# Substitutions in a minibinder against an Hpt domain

The target is an Hpt domain-containing protein from Eubacteriales.

Target sequence: MEIKINEDAFRGAHTLKGVCQNLSFDRLYEVSHELTELLRDRTGEQPGIPEAMEKVTEVYEMTIEEIKKGL

Starting binder sequence: EEEEEEEEEAEIEEFIIILAKQFAKVLFKIQIELQAAAGMSKEVRKEIFKSKLEDELEALEEILEEFKDSPAIQKIVKKIIKKTKKIIAQ

The two are predicted to dock like this:
Amino acid sequence: MEIKINEDAFRGAHTLKGVCQNLSFDRLYEVSHELTELLRDRTGEQPGIPEAMEKVTEVYEMTIEEIKKGL
Amino acid sequence: EEEEEEEEEAEIEEFIIILAKQFAKVLFKIQIELQAAAGMSKEVRKEIFKSKLEDELEALEEILEEFKDSPAIQKIVKKIIKKTKKIIAQ
């Protein structure tokens, strides 16, 4: 169970990283990459994962605001 | 007690997966639809942008229901919903 959940978390973050790379969202790519690397480790004790996800959320919202400004 | 802690961690990680996939889905849909509308008016492009964020709000409400037993997840998702609504209203 734990292994499946960590594997699924890695795939979710990796998908976001791939989308950011294809769409040239540099900052969001960086924070998504950090989250992906934390999830890849699979140690189960990555105290930085919630903080990394919060950072991804904040940068995602900034990215959405930037897109709005360029309409 | 350790099993309860592991279940909370598993629930948080499941939530992270779902949320990350949702962010990617929204960005991808926005990009594709705005590219298709590149020659259209600013008003049409703004409506497309608004429509995709409204879709995100619906997905976020579903996430709230899925994780209704986690006050931590509820707080996080409600904050995202509030911010998303503000972006739409601006």

Every structure and outcome here is a computed prediction, and none rests on a binding measurement.

## I12M, Q31H and K75R

In the starting binder, Q31 on the first helix lies against target L23. I12, on the same helix, and K75, on the third, make no lasting target contact.

The predicted effect of the three substitutions is positive, and this design becomes the incumbent, the best so far. H31 still meets target L23, while M12 and R75 remain unengaged, so the contacts do not explain the gain.

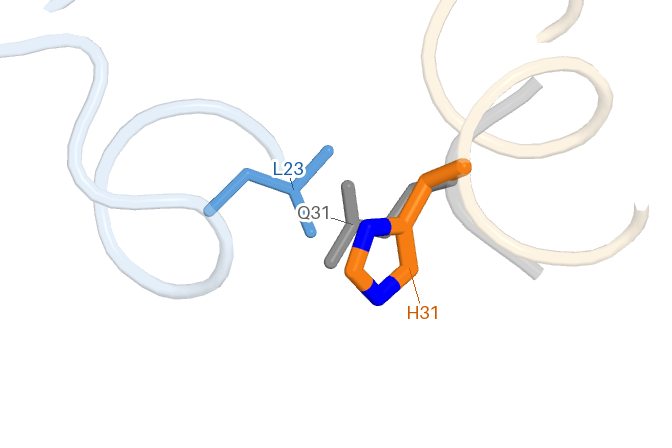
Q31H beside target L23, with the old side chain gray, the new one orange and the target blue. The close-ups each come from a single predicted structure, whose polar contacts are dashed; the text goes by what most predictions agree on, which may be fewer bonds.

## A24Q, L27N and K83R

Binder A24 touches target T15 and L16, and binder L27 rests against target F25 and Y60. Binder K83 contacts target E61 and forms a salt bridge with E65.

The predicted effect is strongly negative. No reliable bound arrangement emerges, and the incumbent stays. Placing polar amides against largely hydrophobic partners may be costly, but no single substitution can be blamed.

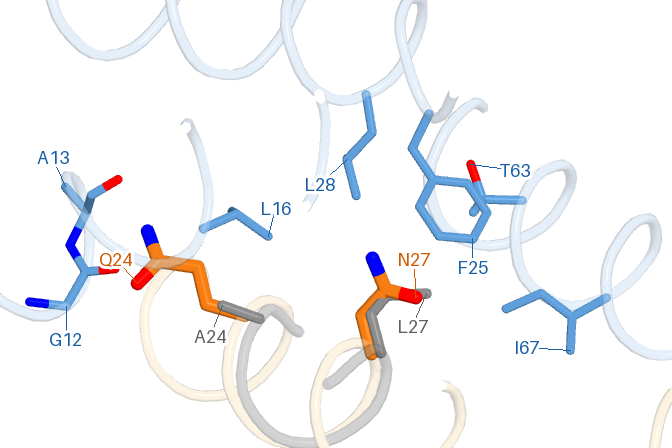
L27N and A24Q, with target residues including L16, F25 and L28.

## I17T

In the incumbent, I17 on the first helix only grazes target G12.

Here the predicted effect is positive, and T17 is carried forward. Threonine lies against target D8 and hydrogen bonds to the backbone of A9; elsewhere, binder T84 gains a hydrogen bond to target E61. A small hydroxyl-bearing side chain probably suits this spot because it can pair with exposed backbone, which isoleucine's cannot.

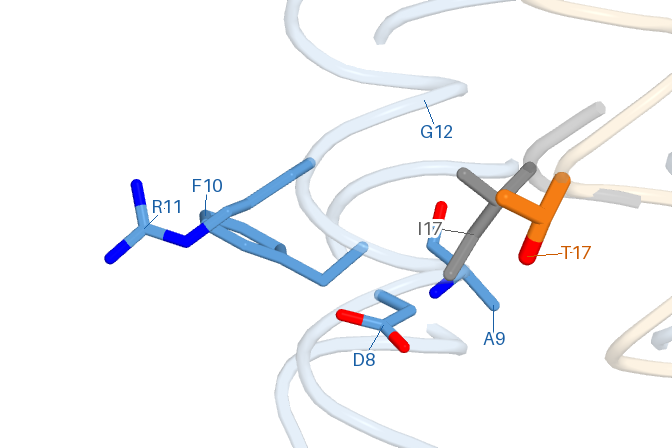
I17T near target D8, A9 and G12.

## E9Q, A10V and A20R

All three positions lie on the first helix. Binder E9 sits near the like-charged target E45, A10 brushes target I5, and A20 rests on target G12.

Together they have a large negative predicted effect and are discarded. Q9 and V10 make no lasting contact, while R20 reaches target L35 and hydrogen bonds to T36. Binder E56 loses its packing with target Y60. Alanine against glycine lets helices approach closely, so arginine may disturb that fit, although it is not tested alone.

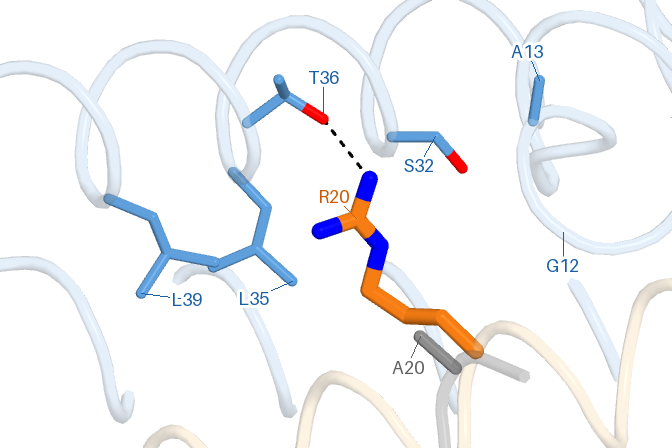
A20R with target G12, A13, L35 and T36.

## Q90I

Q90, the binder's last residue, shares a backbone hydrogen bond with target K68.

The predicted effect proves strongly negative, so glutamine stays. I90 lies against target K68, but the hydrogen bond disappears, as does that between binder T84 and target E61. A branched hydrophobic residue may hold this chain end in a position less suited to polar pairing.

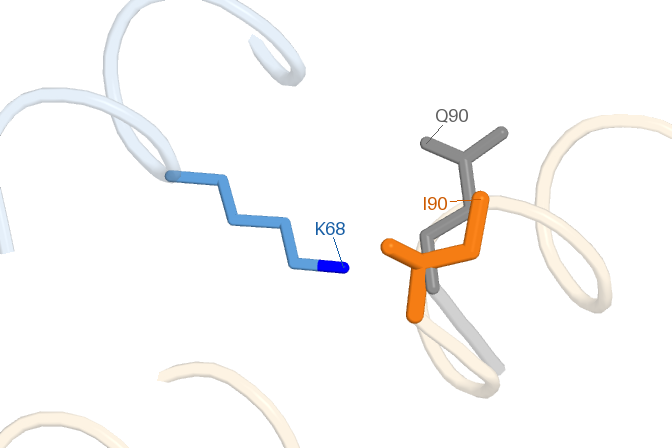
Q90I beside target K68.

## K21A, F49H and E56F

Binder K21 touches target G12. On the second helix, F49 nestles among target I64, I67, K68 and L71, while E56 lies against target Y60 and hydrogen bonds to it, close to the like-charged E61.

This combination has a large negative predicted effect and is dropped. The model cannot place the binder with confidence. Histidine is a more polar partner for the hydrophobic patch, and phenylalanine cannot replace glutamate's hydrogen bond; either change could contribute, as could K21A.

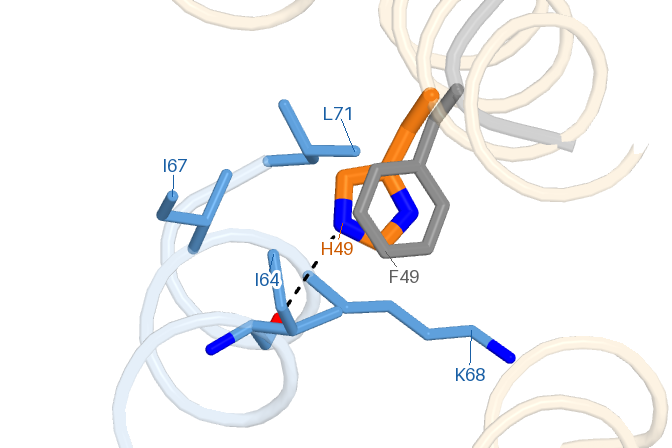
F49H with target I64, I67, K68 and L71.

## L27V

Binder L27 sits against the aromatic rings of target F25 and Y60.

For this substitution the predicted effect is negative, and leucine remains. V27 touches the same rings, while binder V26 and I30 gain contacts with target Y60 and I67. Valine is shorter and less favorable in a helix, so it may fill the site less well and cause its neighbors to shift.

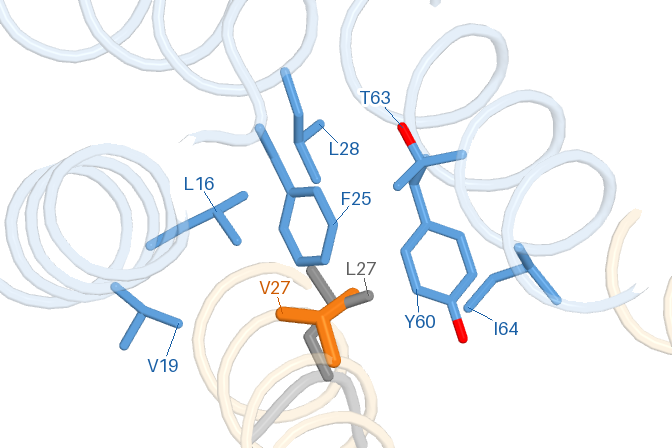
L27V among target residues including F25, L28 and Y60.

## K83R

K83 on the third helix contacts target E61 and pairs its charge with target E65.

Tested alone, K83R has a negative predicted effect and is not kept. Arginine forms its salt bridge with target E61 instead of E65, and binder T84 loses its hydrogen bond to E61. Preserving charge apparently does not preserve the geometry of this polar network.

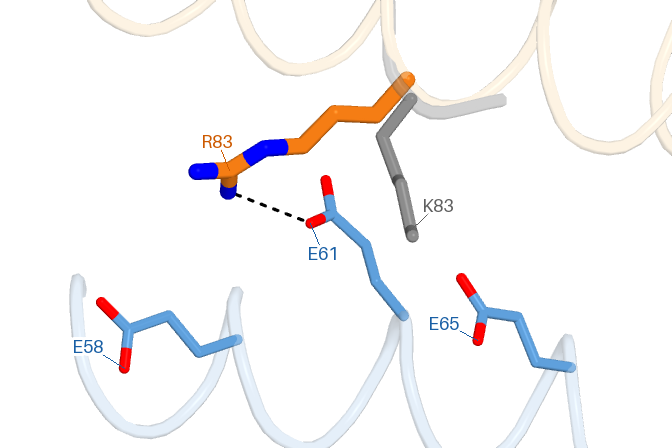
K83R near target E58, E61 and E65.

## K83N

The same lysine, lying against target E61 and bridging to E65, now becomes asparagine.

The predicted effect is negative, leaving the incumbent unchanged. N83 touches and hydrogen bonds to target E61, but the E65 bridge and binder T84's hydrogen bond are lost. Both replacements at this position give up these interactions, suggesting that lysine's reach and charge matter together.

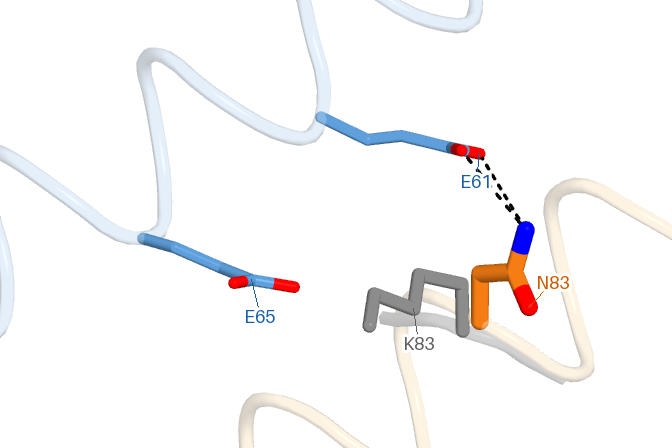
K83N beside target E61 and E65.

## F28V

F28 on the first helix has no persistent contact with the target.

Valine brings a positive predicted effect and joins the incumbent. V28 rests against target V19. The compact hydrophobic side chain probably fits where the larger ring cannot settle.

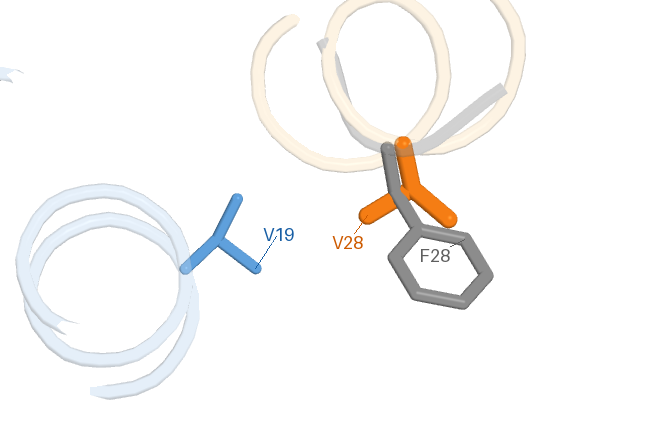
F28V beside target V19.

## V26E, L27M and R45A

Binder V26 grazes target Y60, and L27 meets target F25 and Y60. R45 on the second helix lies against target L71 and hydrogen bonds to its backbone.

The predicted effect is negative by a wide margin, and the design is set aside. E26 still only grazes Y60, M27 extends to target L28 and I64, and A45 loses the hydrogen bond and most contact with L71. A salt bridge present in the incumbent, from binder R75 to target E54, also vanishes. These losses may outweigh methionine's wider reach, but the contributions cannot be separated.

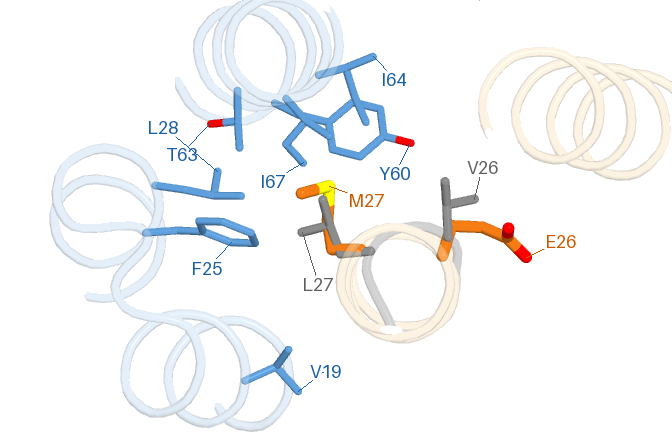
L27M and V26E, with target residues including F25, L28, Y60 and I64.

## E9R, F23I and K46L

In the incumbent, E9 brushes target G44, F23 contacts target L16, V56, T57 and Y60, and K46 on the second helix touches target L71.

The combined predicted effect is positive, and all three are carried forward. I23 retains target L16 and Y60, while L46 meets both K68 and L71. Binder E13, I16 and A24 gain contacts with target L39, A9 and V19, respectively. A smaller residue at 23 may let the helix settle, and leucine suits the nonpolar stem of K68. R9, however, approaches the like-charged target R42, so not every substitution need be helping.

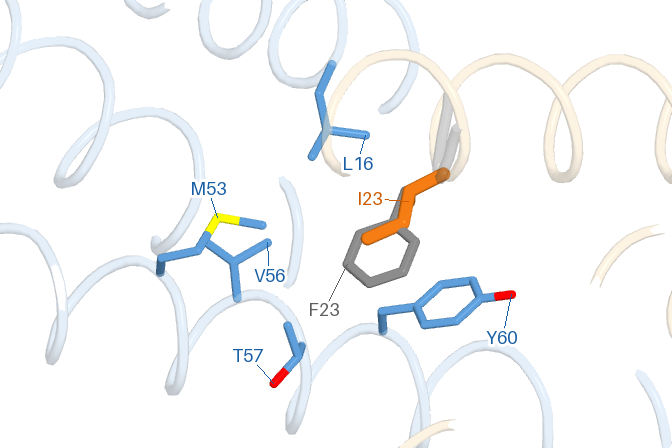
F23I with target L16, V56, T57 and Y60.

## I16V, K21L and Q90N

Binder I16 contacts target A9, L35 and M53, K21 skims target G12, and Q90 has its backbone hydrogen bond with target K68.

The predicted effect is neutral, and the incumbent stands. V16 loses target L35, L21 lies against G12 and T15, and N90 preserves the hydrogen bond. Unlike isoleucine, a polar amide appears compatible with that terminal interaction.

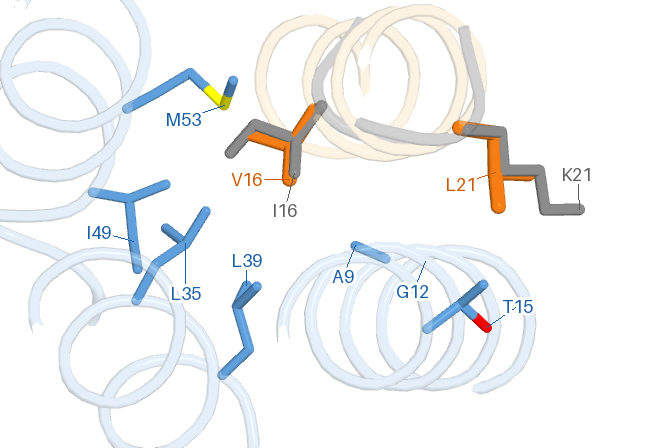
I16V and K21L, with target residues including A9, G12, T15, L35 and M53.

## L27Y

Binder L27, still against target F25 and Y60, is replaced by tyrosine.

A large negative predicted effect follows, and leucine is retained. Y27 adds target L28, T63, I64 and I67 and hydrogen bonds to the backbone of Y60. Farther along the helix, however, binder M12 loses target P50, and binder E13 loses A9 and L39. The ring may lever the helix away; with the valine result, this suggests a site that prefers leucine's size and shape.

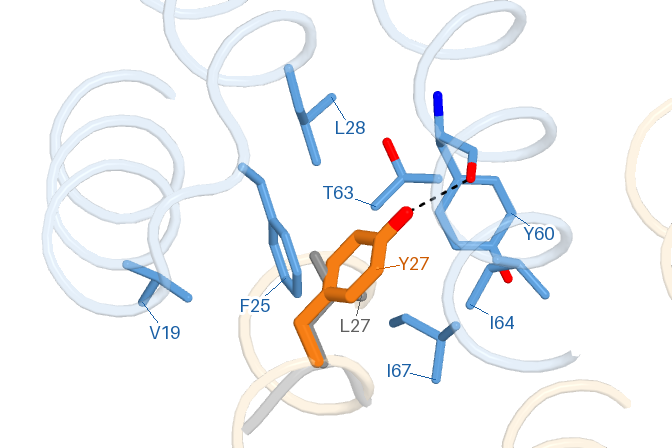
L27Y among target residues including F25, Y60, T63 and I67.

## I16V

This design changes only binder I16, which touches target A9, L35 and M53.

Its predicted effect is neutral, so isoleucine stays. V16 keeps target A9 and M53, implying that the L35 contact contributes little. It also suggests that K21L and Q90N together had little net effect.

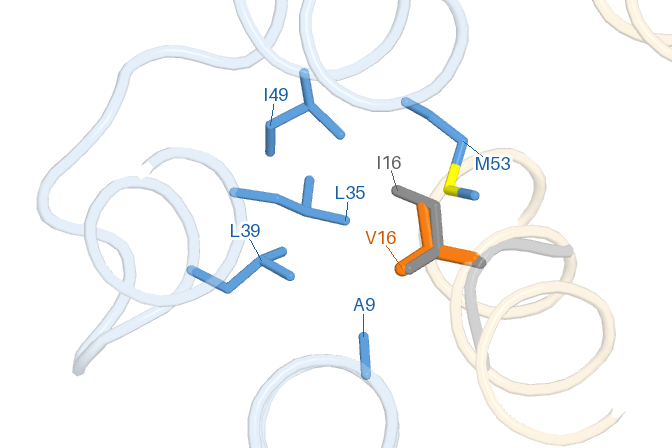
I16V with target A9, L35 and M53.

## I23Y

Binder I23 on the first helix rests against target L16 and Y60.

With tyrosine, the predicted effect is strongly negative, and the incumbent holds. Y23 adds target M53, V56 and T57, hydrogen bonding to T57. Yet binder M12 loses target P50, and binder E13 loses N6 and A9. As at position 27, local gains from a bulky ring seem to come at the expense of the helix's overall fit.

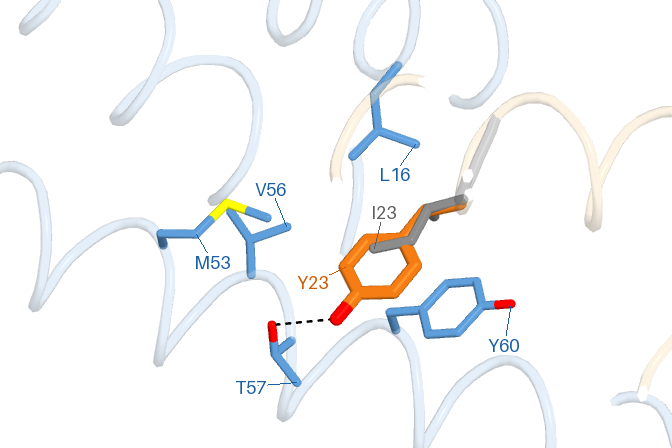
I23Y with target L16, M53, V56, T57 and Y60.

## What the target wants from a binder

The best design carries E9R, I12M, I17T, F23I, F28V, Q31H, K46L and K75R. Its predicted improvement over the start is large, and its interface is modelled with confidence.

Final binder sequence: EEEEEEEERAEMEEFITILAKQIAKVLVKIHIELQAAAGMSKEVRLEIFKSKLEDELEALEEILEEFKDSPAIQRIVKKIIKKTKKIIAQ

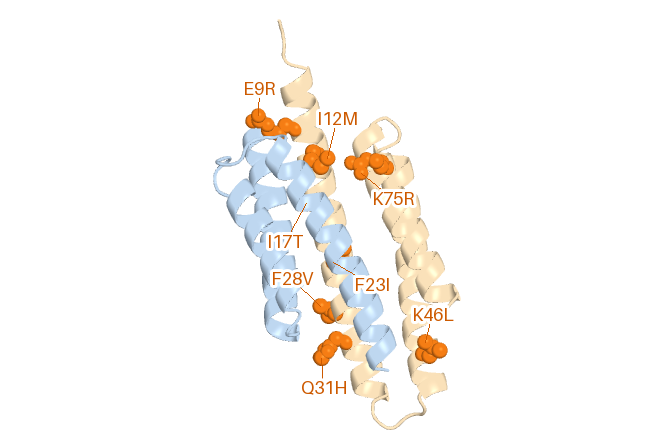
The final complex, with the target pale blue, the binder pale orange and side chains that differ from the start as orange spheres.

Along the binder's first helix, the predictions favor modestly sized hydrophobic residues: isoleucine or valine at 16 against target A9 and M53, isoleucine at 23 against L16 and Y60, leucine at 27 against F25 and Y60, and valine at 28 against V19. Threonine at 17 supplies a hydrogen bond to the target backbone. The best design also keeps alanines at 20 and 24, although these are only changed in combinations.

On the second helix, binder F49 and L46 cover the hydrophobic patch around target L71, with R45 bonding to its backbone and E56 to target Y60; their individual contributions are untested. On the acidic stretch of the target, binder R75 and K79 pair with E54 and E58, and lysine is preferred at 83 beside E61. A polar amide is favored over isoleucine at 90, near target K68.

The predictions disfavor tyrosine at 23 or 27, shortening L27 to valine, and combinations that put polar groups into hydrophobic sites. Extra contacts at one position are no guarantee of improvement when the rest of the helix loses its fit.